Tuning a nanobody against a DsrE/DsrF-like protein

The target is a DsrE/DsrF-like family protein from Halobaculum.

Target sequence: MRTVFHVSTVDQLSYVDAKVTNLLADDAVDVRAVVVVVDSPAVVDAAAEGDGRERVEAILAAGDGETAGDSGAETAFRVCSNALRGATATLTDLPARVEAASSGVGELTRLQGGGWAYIRP

Starting nanobody, numbered sequentially along the chain: QVQLQESGGGLVQAGGSLRLSCAASGYTGSFEAMGWYRQAPGKEREFVAAIRYSGSTYYADSVKGRFTISRDNAKNTVYLQMNSLKPEDTAVYYCAASEFLFRRFDYWGQGTQVTVSS

Computed backbone of the complex, before any changes:
Amino acid sequence: MRTVFHVSTVDQLSYVDAKVTNLLADDAVDVRAVVVVVDSPAVVDAAAEGDGRERVEAILAAGDGETAGDSGAETAFRVCSNALRGATATLTDLPARVEAASSGVGELTRLQGGGWAYIRP
Amino acid sequence: QVQLQESGGGLVQAGGSLRLSCAASGYTGSFEAMGWYRQAPGKEREFVAAIRYSGSTYYADSVKGRFTISRDNAKNTVYLQMNSLKPEDTAVYYCAASEFLFRRFDYWGQGTQVTVSS
Repeated sequence: MRTVFHVSTVDQLSYVDAKVTNLLADDAVDVRAVVVVVDSPAVVDAAAEGDGRERVEAILAAGDGETAGDSGAETAFRVCSNALRGATATLTDLPARVEAASSGVGELTRLQGGGWAYIRP
Repeated sequence: QVQLQESGGGLVQAGGSLRLSCAASGYTGSFEAMGWYRQAPGKEREFVAAIRYSGSTYYADSVKGRFTISRDNAKNTVYLQMNSLKPEDTAVYYCAASEFLFRRFDYWGQGTQVTVSS
């Protein structure tokens, strides 16, 4: 299974990493890919430094396959290009593995159309 | 039926360049990852490069700085520009695609031979 988390608020960023961890640890579901999509300039700025940055790094690290002897899950973190234009931070201010999407809603539409489950935390 | 078709392989002298292409057909969406693996005679298949839908790229250490991966998302097509080719790059190059991020490639091409002469 593949899951996308839709994060629009700084409050959601403050705990989405725990939700990613809980999903990947749930033996009842076979989730092998998780993407977090951010569509708000405030969340982009929060992800660039401090606690928000550490949470993004934790999400990315959760997919590094520390249990690598098997089919470990992969994770990605993507930011809306429209939100980037509205933010103070730039893509280079974010953790190196963070990606830009053409738009948040476009990326969410594409992923859901490709069979990804949708979660708004 | 999903099919991956490689093209652009051939014989090239050391120091030369080659551009591989791979087009996917029979898939209604866009792949989350596309990439290239290679297999030399008597060796295990090894990772070369991958690219996500977003444009994020990943390379094996042996090809960094010499190879460039790119993709056209609208055409479900991935490209590998191979520069400064060495005899050690001689292999069958396989196109791969994934509905996951990039550690799980479930779709494979038939391969294209690249031969680098000294």

All structures and binding effects here are computed predictions, not experimental findings.

Q: The binder's Tyr53, in CDR2, rests against target Arg110, a helix residue. After the Tyr53Ala change, does predicted binding go down?

A: Yes, it goes down. The variant has no reliably modelled pose, and the starting design remains the parent sequence. Alanine is probably too short to replace the ring's contact with the arginine.

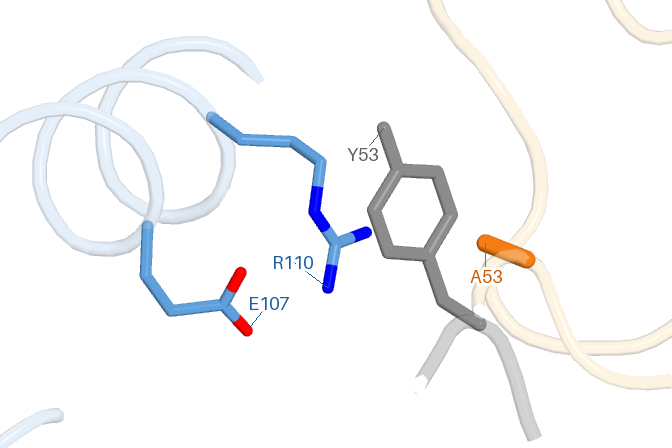
Tyr53Ala near target Glu107 and Arg110, with the old side chain gray, the new one orange and target residues blue. Only one of the repeated predictions is pictured each time, with dashes for its possible hydrogen bonds; the text counts only contacts that most of the models share.

Q: The binder's Arg52, in CDR2, forms a salt bridge with target Glu99 but lies near the positive target residues Arg78 and Arg97. Is predicted binding diminished in the Arg52Asp variant?

A: Yes, diminished, and the binder cannot be placed with confidence. Keeping the bridge may matter more than relieving the repulsion, especially as aspartate would face another acid.

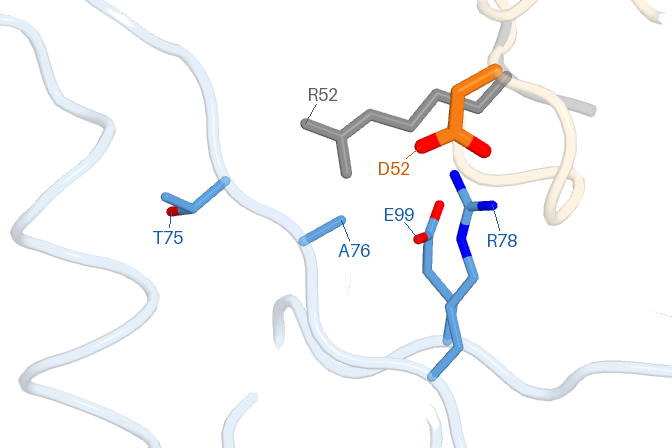
Arg52Asp laid onto the parent's pose, with target Arg78 and Glu99.

Q: In CDR2, binder Ser54 touches and hydrogen-bonds to target Glu99. The binder's own Glu99, in CDR3, only grazes target Arg2 and Trp116. What's the verdict on Ser54His with Glu99Met?

A: Favourable: predicted binding improves greatly, and this becomes the parent sequence. His54 nestles against target Arg78, Glu99, Ala101 and Glu107, and hydrogen-bonds to Glu107, Arg110 and the Ala100 backbone. Binder Met99 still makes only glancing contact. Histidine's polar ring, spanning strand and helix, is the likelier contributor, but this trial cannot separate the changes.

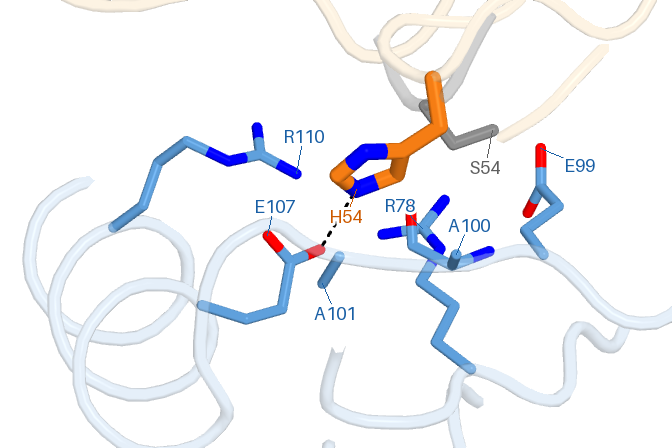
Ser54His among target Arg78, Glu99, Ala100, Ala101, Glu107 and Arg110.

Q: Binder Tyr53 leans on target Arg110. Binder Leu101, in CDR3, contacts target Ala33, Val35, Glu74, Thr75, Ala76 and Trp116, and its backbone hydrogen-bonds to Glu74. What is the expected outcome of Tyr53Leu with Leu101Trp?

A: Probably much weaker binding, so neither change stays. Leu53 still reaches target Arg110, but the pose shifts and Trp101 lies against only target Arg32 and Glu74. Binder His54 also loses some contacts. Tryptophan may be too bulky here, though either change could be responsible.

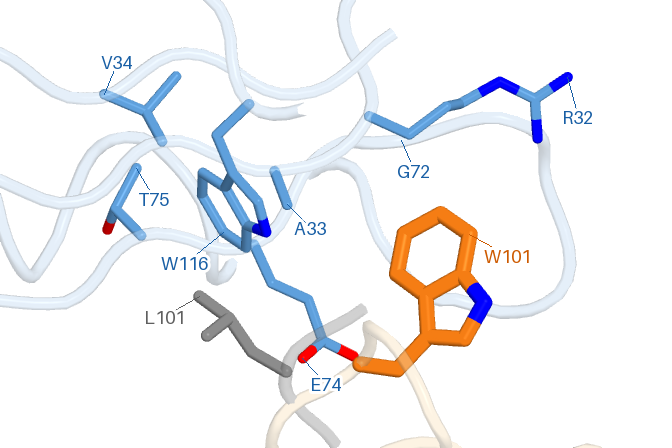
Leu101Trp with target Arg32, Ala33, Glu74, Thr75 and Trp116.

Q: Binder His54 hydrogen-bonds to target Ala100, Glu107 and Arg110. Compare the His54Asp variant with the parent sequence: which is predicted to bind more tightly?

A: The parent sequence, by a wide margin. Asp54 finds no lasting contact, and binder Ser56 loses its hydrogen bond to target Glu99. New contacts from binder Tyr27 and Tyr53 do not compensate. A short acid probably sits poorly near target Glu99 and Glu107.

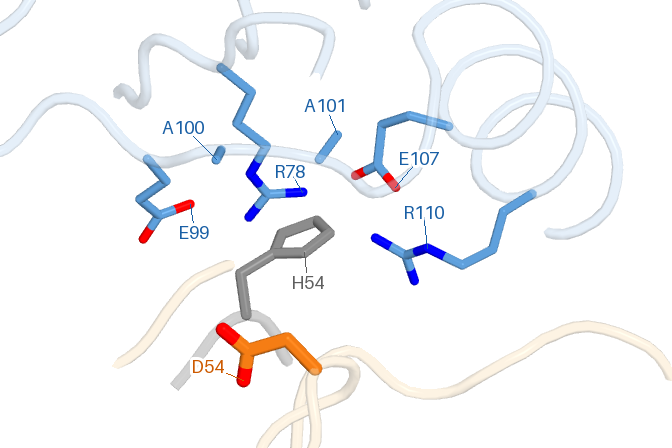
His54Asp with target Arg78, Glu99, Glu107 and Arg110.

Q: Binder Leu101 lies across the target strands carrying Ala33, Val35 and Glu74 to Ala76. After Leu101Tyr, does predicted binding go down?

A: Yes, it goes down sharply, and no dependable pose emerges. A large ring with a polar tip probably fits this partly nonpolar patch less well than compact leucine, which stays.

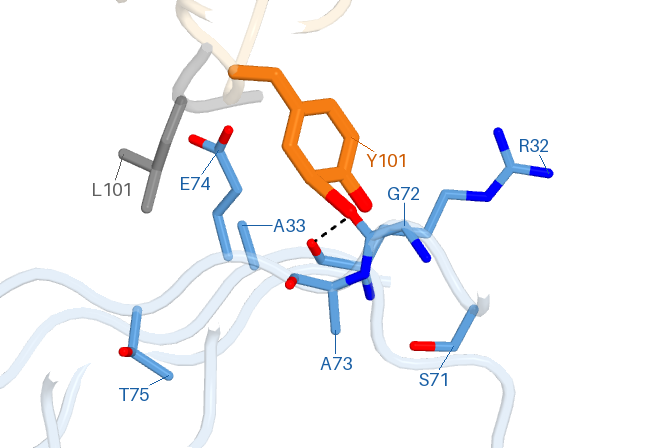
Leu101Tyr with target Arg32, Ala33, Glu74 and Thr75.

Q: Binder Ser30, in CDR1, just brushes target Arg110. Is predicted binding diminished in the Ser30Thr variant?

A: Yes, diminished. Thr30 touches the arginine just as lightly, while binder His54 loses contact with target Arg78. The added methyl group may nudge the neighbouring loop, but the local contacts do not explain the loss.

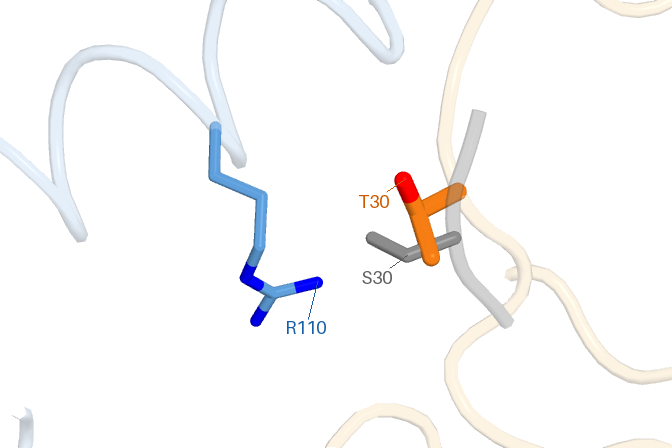
Ser30Thr beside target Arg110.

Q: Binder Tyr53 touches target Arg110, and binder His54 spans target Arg78, Glu99 and Glu107 while bonding to Arg110. What's the verdict on Tyr53Glu with His54Arg?

A: Unfavourable, with far weaker predicted binding and an uncertain pose. Losing the tyrosine ring could hurt, as could putting a long positive side chain near the target's arginines. Their shares are unknown, and both changes are dropped.

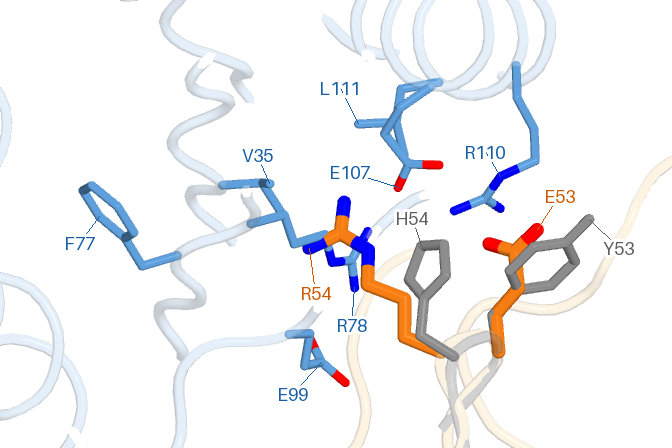
Tyr53Glu and His54Arg laid onto the parent's pose, with target Arg78, Glu99, Glu107 and Arg110.

Q: Binder Phe102, in CDR3, meets target Glu74 only through a backbone hydrogen bond. What is the expected outcome of Phe102Asn?

A: Probably improved binding, and the change joins the parent sequence. Asn102 keeps that bond, and the backbone of binder Met99 gains one to target Arg2, although binder Leu101 slips off target Val35 and Ala76. Replacing an unused hydrophobic ring with a small polar group may let the loop settle better.

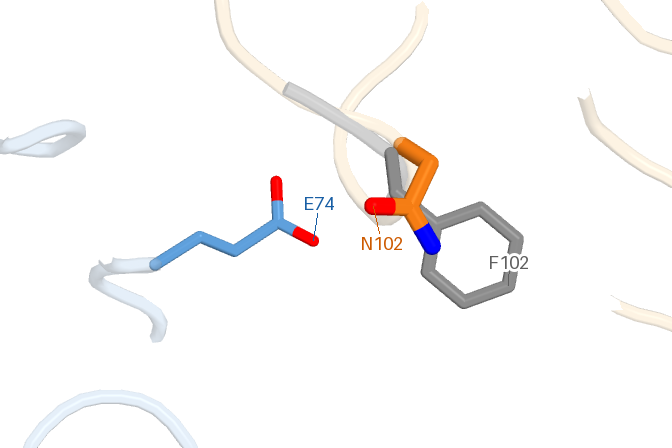
Phe102Asn beside target Glu74.

Q: Binder Tyr53 still rests on target Arg110. Compare the Tyr53Phe variant with the parent sequence: which is predicted to bind more tightly?

A: Neither; they look about equivalent, so tyrosine stays. Phe53 makes the same contact. Together with the alanine trial, this suggests that the ring matters and the hydroxyl is dispensable.

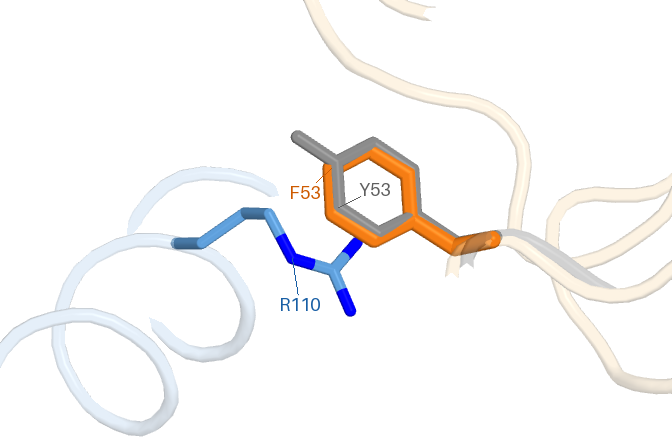
Tyr53Phe beside target Arg110.

Q: Binder Phe100, in CDR3, sits against target Arg2, Arg32 and Ala33. After Phe100Tyr, does predicted binding go down?

A: No, it stays roughly level, and phenylalanine is retained. Tyr100 touches the same residues, so its hydroxyl seems neither to help nor to interfere.

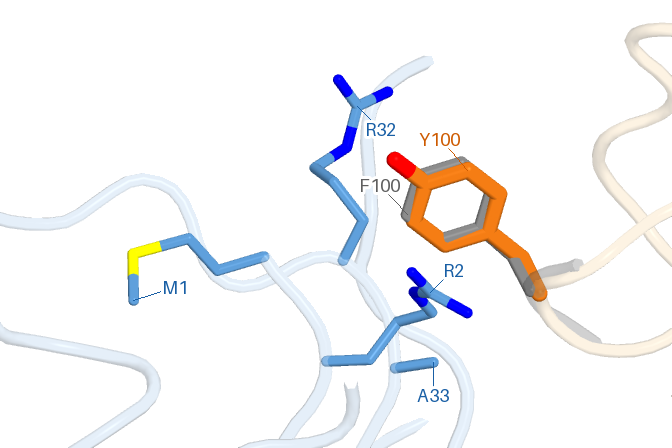
Phe100Tyr with target Met1, Arg2, Arg32 and Ala33.

Q: Binder Arg103, in CDR3, lies against target Glu74, forming a salt bridge and a backbone hydrogen bond. It also bonds to the target backbone at Gly63 and Ala73. Is predicted binding diminished in the Arg103Tyr variant?

A: Yes, diminished. Tyr103 holds no stable contact, and binder Ser56 and Met99 lose their hydrogen bonds to the target, although binder Leu101 packs more widely. This acidic site probably favours a flexible, positive side chain.

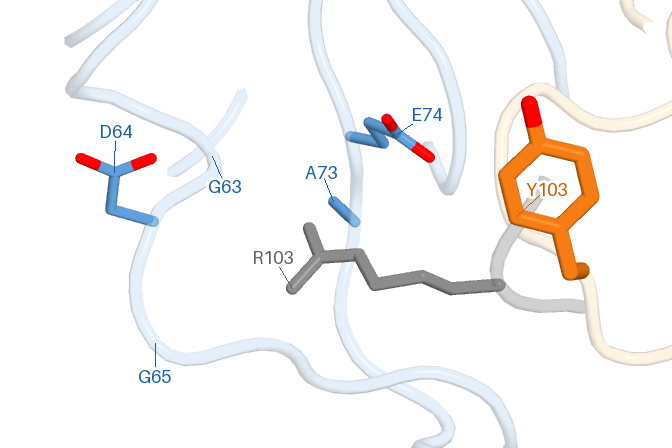
Arg103Tyr with target Gly63, Asp64, Ala73 and Glu74.

Q: Binder Leu101 now touches target Ala33, Glu74 and Thr75. What's the verdict on Leu101Phe?

A: Unfavourable, with weaker predicted binding. Phe101 actually reaches further, adding target Val35, Ala76 and Trp116. However, binder His54 stops packing against target Glu107, and binder Met99 trades its hydrogen bond to target Arg2 for simple contact. Making room for a ring may cost more elsewhere than it gains locally.

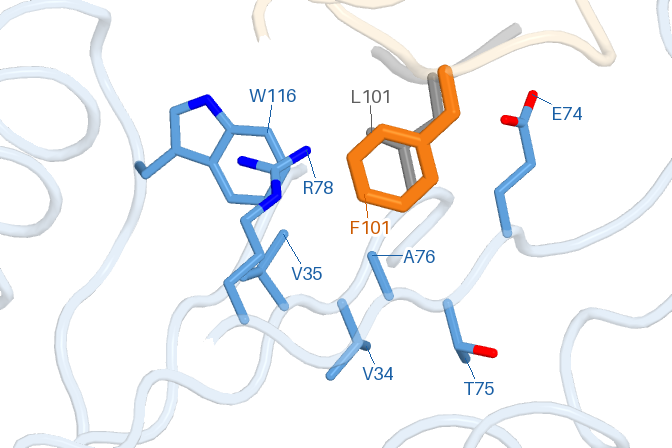
Leu101Phe with target Val35, Glu74, Thr75, Ala76 and Trp116.

Q: Binder His54 contacts target Arg78, Glu99 and Ala101 and hydrogen-bonds to target Glu107 and Arg110. What is the expected outcome of His54Gly?

A: Probably greatly diminished binding, with no trustworthy pose. Glycine removes the side chain and may loosen the loop, which supports the view that histidine is an anchor.

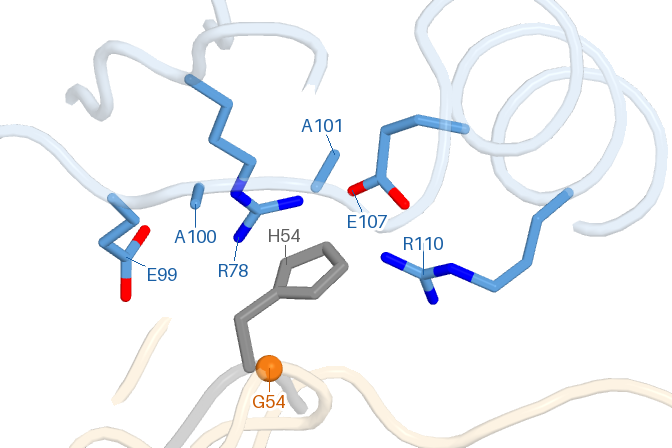
His54Gly with target Arg78, Glu99, Ala101, Glu107 and Arg110.

Q: Binder Glu32, in CDR1, forms salt bridges with target Arg78 and Arg110 and touches target Trp116. Binder His54 engages the same arginines. Compare the variant carrying Glu32Phe and His54Pro with the parent sequence: which is predicted to bind more tightly?

A: The parent sequence, by far; the variant's placement is unresolved. Phenylalanine cannot form salt bridges, and proline lacks histidine's polar ring. Either loss could explain the result.

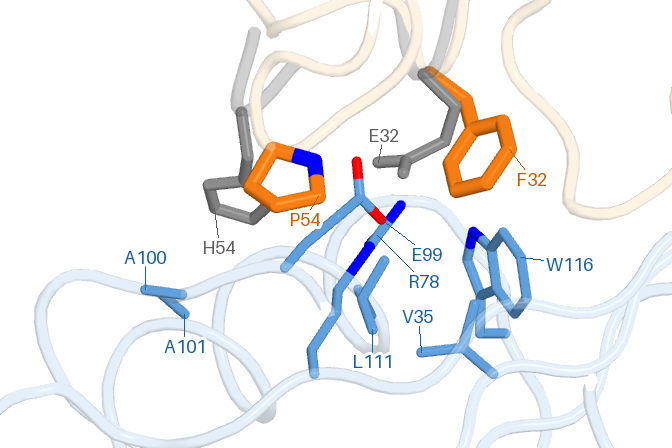
Glu32Phe and His54Pro laid onto the parent's pose, with target Arg78, Glu99 and Trp116.

Q: In the current parent sequence, binder Ser30 hydrogen-bonds to target Arg110. After Ser30Thr in this setting, does predicted binding go down?

A: Yes, it goes down steeply. Thr30 touches the arginine without the hydrogen bond. Binder His54 loses its packing against target Arg78 and Glu99, while binder Tyr27 and Tyr53 gain contacts. As before, the branched side chain may be unsettling the histidine.

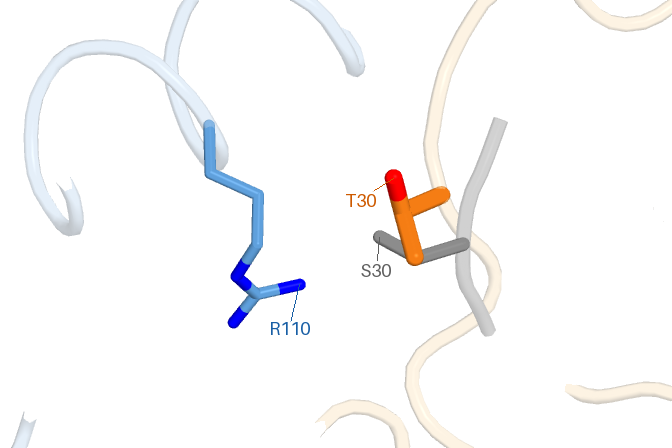
Ser30Thr with target Arg110.

Q: Binder Arg103 pairs with target Glu74 and bonds to the target backbone at Gly63 and Ala73. Is predicted binding diminished in the Arg103Lys variant?

A: No; it is enhanced, and the change is kept. Lys103 forms its salt bridge with target Asp64 instead, while retaining the Gly63 bond and the packing and backbone bond with Glu74. Binder Leu101 regains target Ala76, and the backbone of binder Arg104 now bonds to target Glu74. Lysine's smaller charged tip may let CDR3 lie more snugly along the strand.

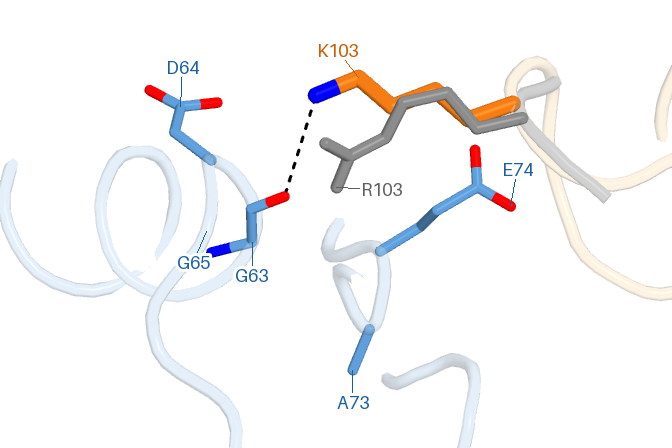
Arg103Lys with target Gly63, Asp64, Ala73 and Glu74.

The best design overall carries Ser54His, Glu99Met, Phe102Asn and Arg103Lys. It is predicted to bind far better than the start, with a confidently modelled interface.

Final sequence: QVQLQESGGGLVQAGGSLRLSCAASGYTGSFEAMGWYRQAPGKEREFVAAIRYHGSTYYADSVKGRFTISRDNAKNTVYLQMNSLKPEDTAVYYCAASMFLNKRFDYWGQGTQVTVSS

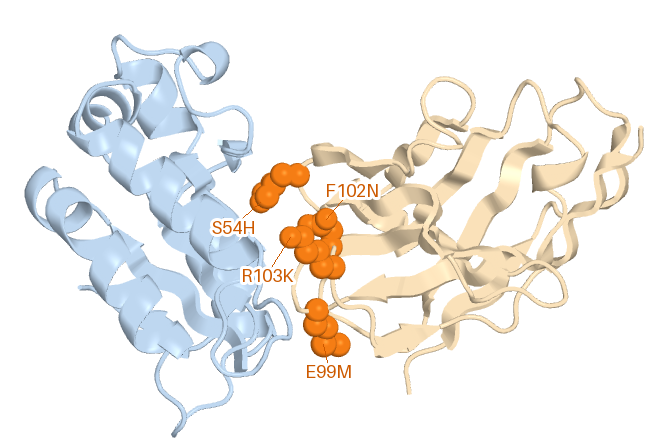
The final complex, with the target pale blue, the binder pale orange and side chains that differ from the start as orange spheres.

The predictions favour a binder that holds two patches. At the charged patch around target Arg78, Glu99, Glu107 and Arg110, they favour histidine at binder position 54, an aromatic ring at 53, arginine at 52 and serine at 30. Binder Glu32 supplies salt bridges there, though it is never changed alone.

Along the target strands around Ala33 and Glu74, they favour phenylalanine or tyrosine at binder position 100, leucine at 101, small polar asparagine at 102 and lysine at 103 to reach target Asp64, with the CDR3 backbone bonding to target Glu74. The separate value of binder Met99 is unknown.

On the binder, the predictions argue against replacing His54, shrinking position 53 to alanine, reversing the charge at 52, putting threonine at 30, or placing an aromatic ring at 101 or tyrosine at 103.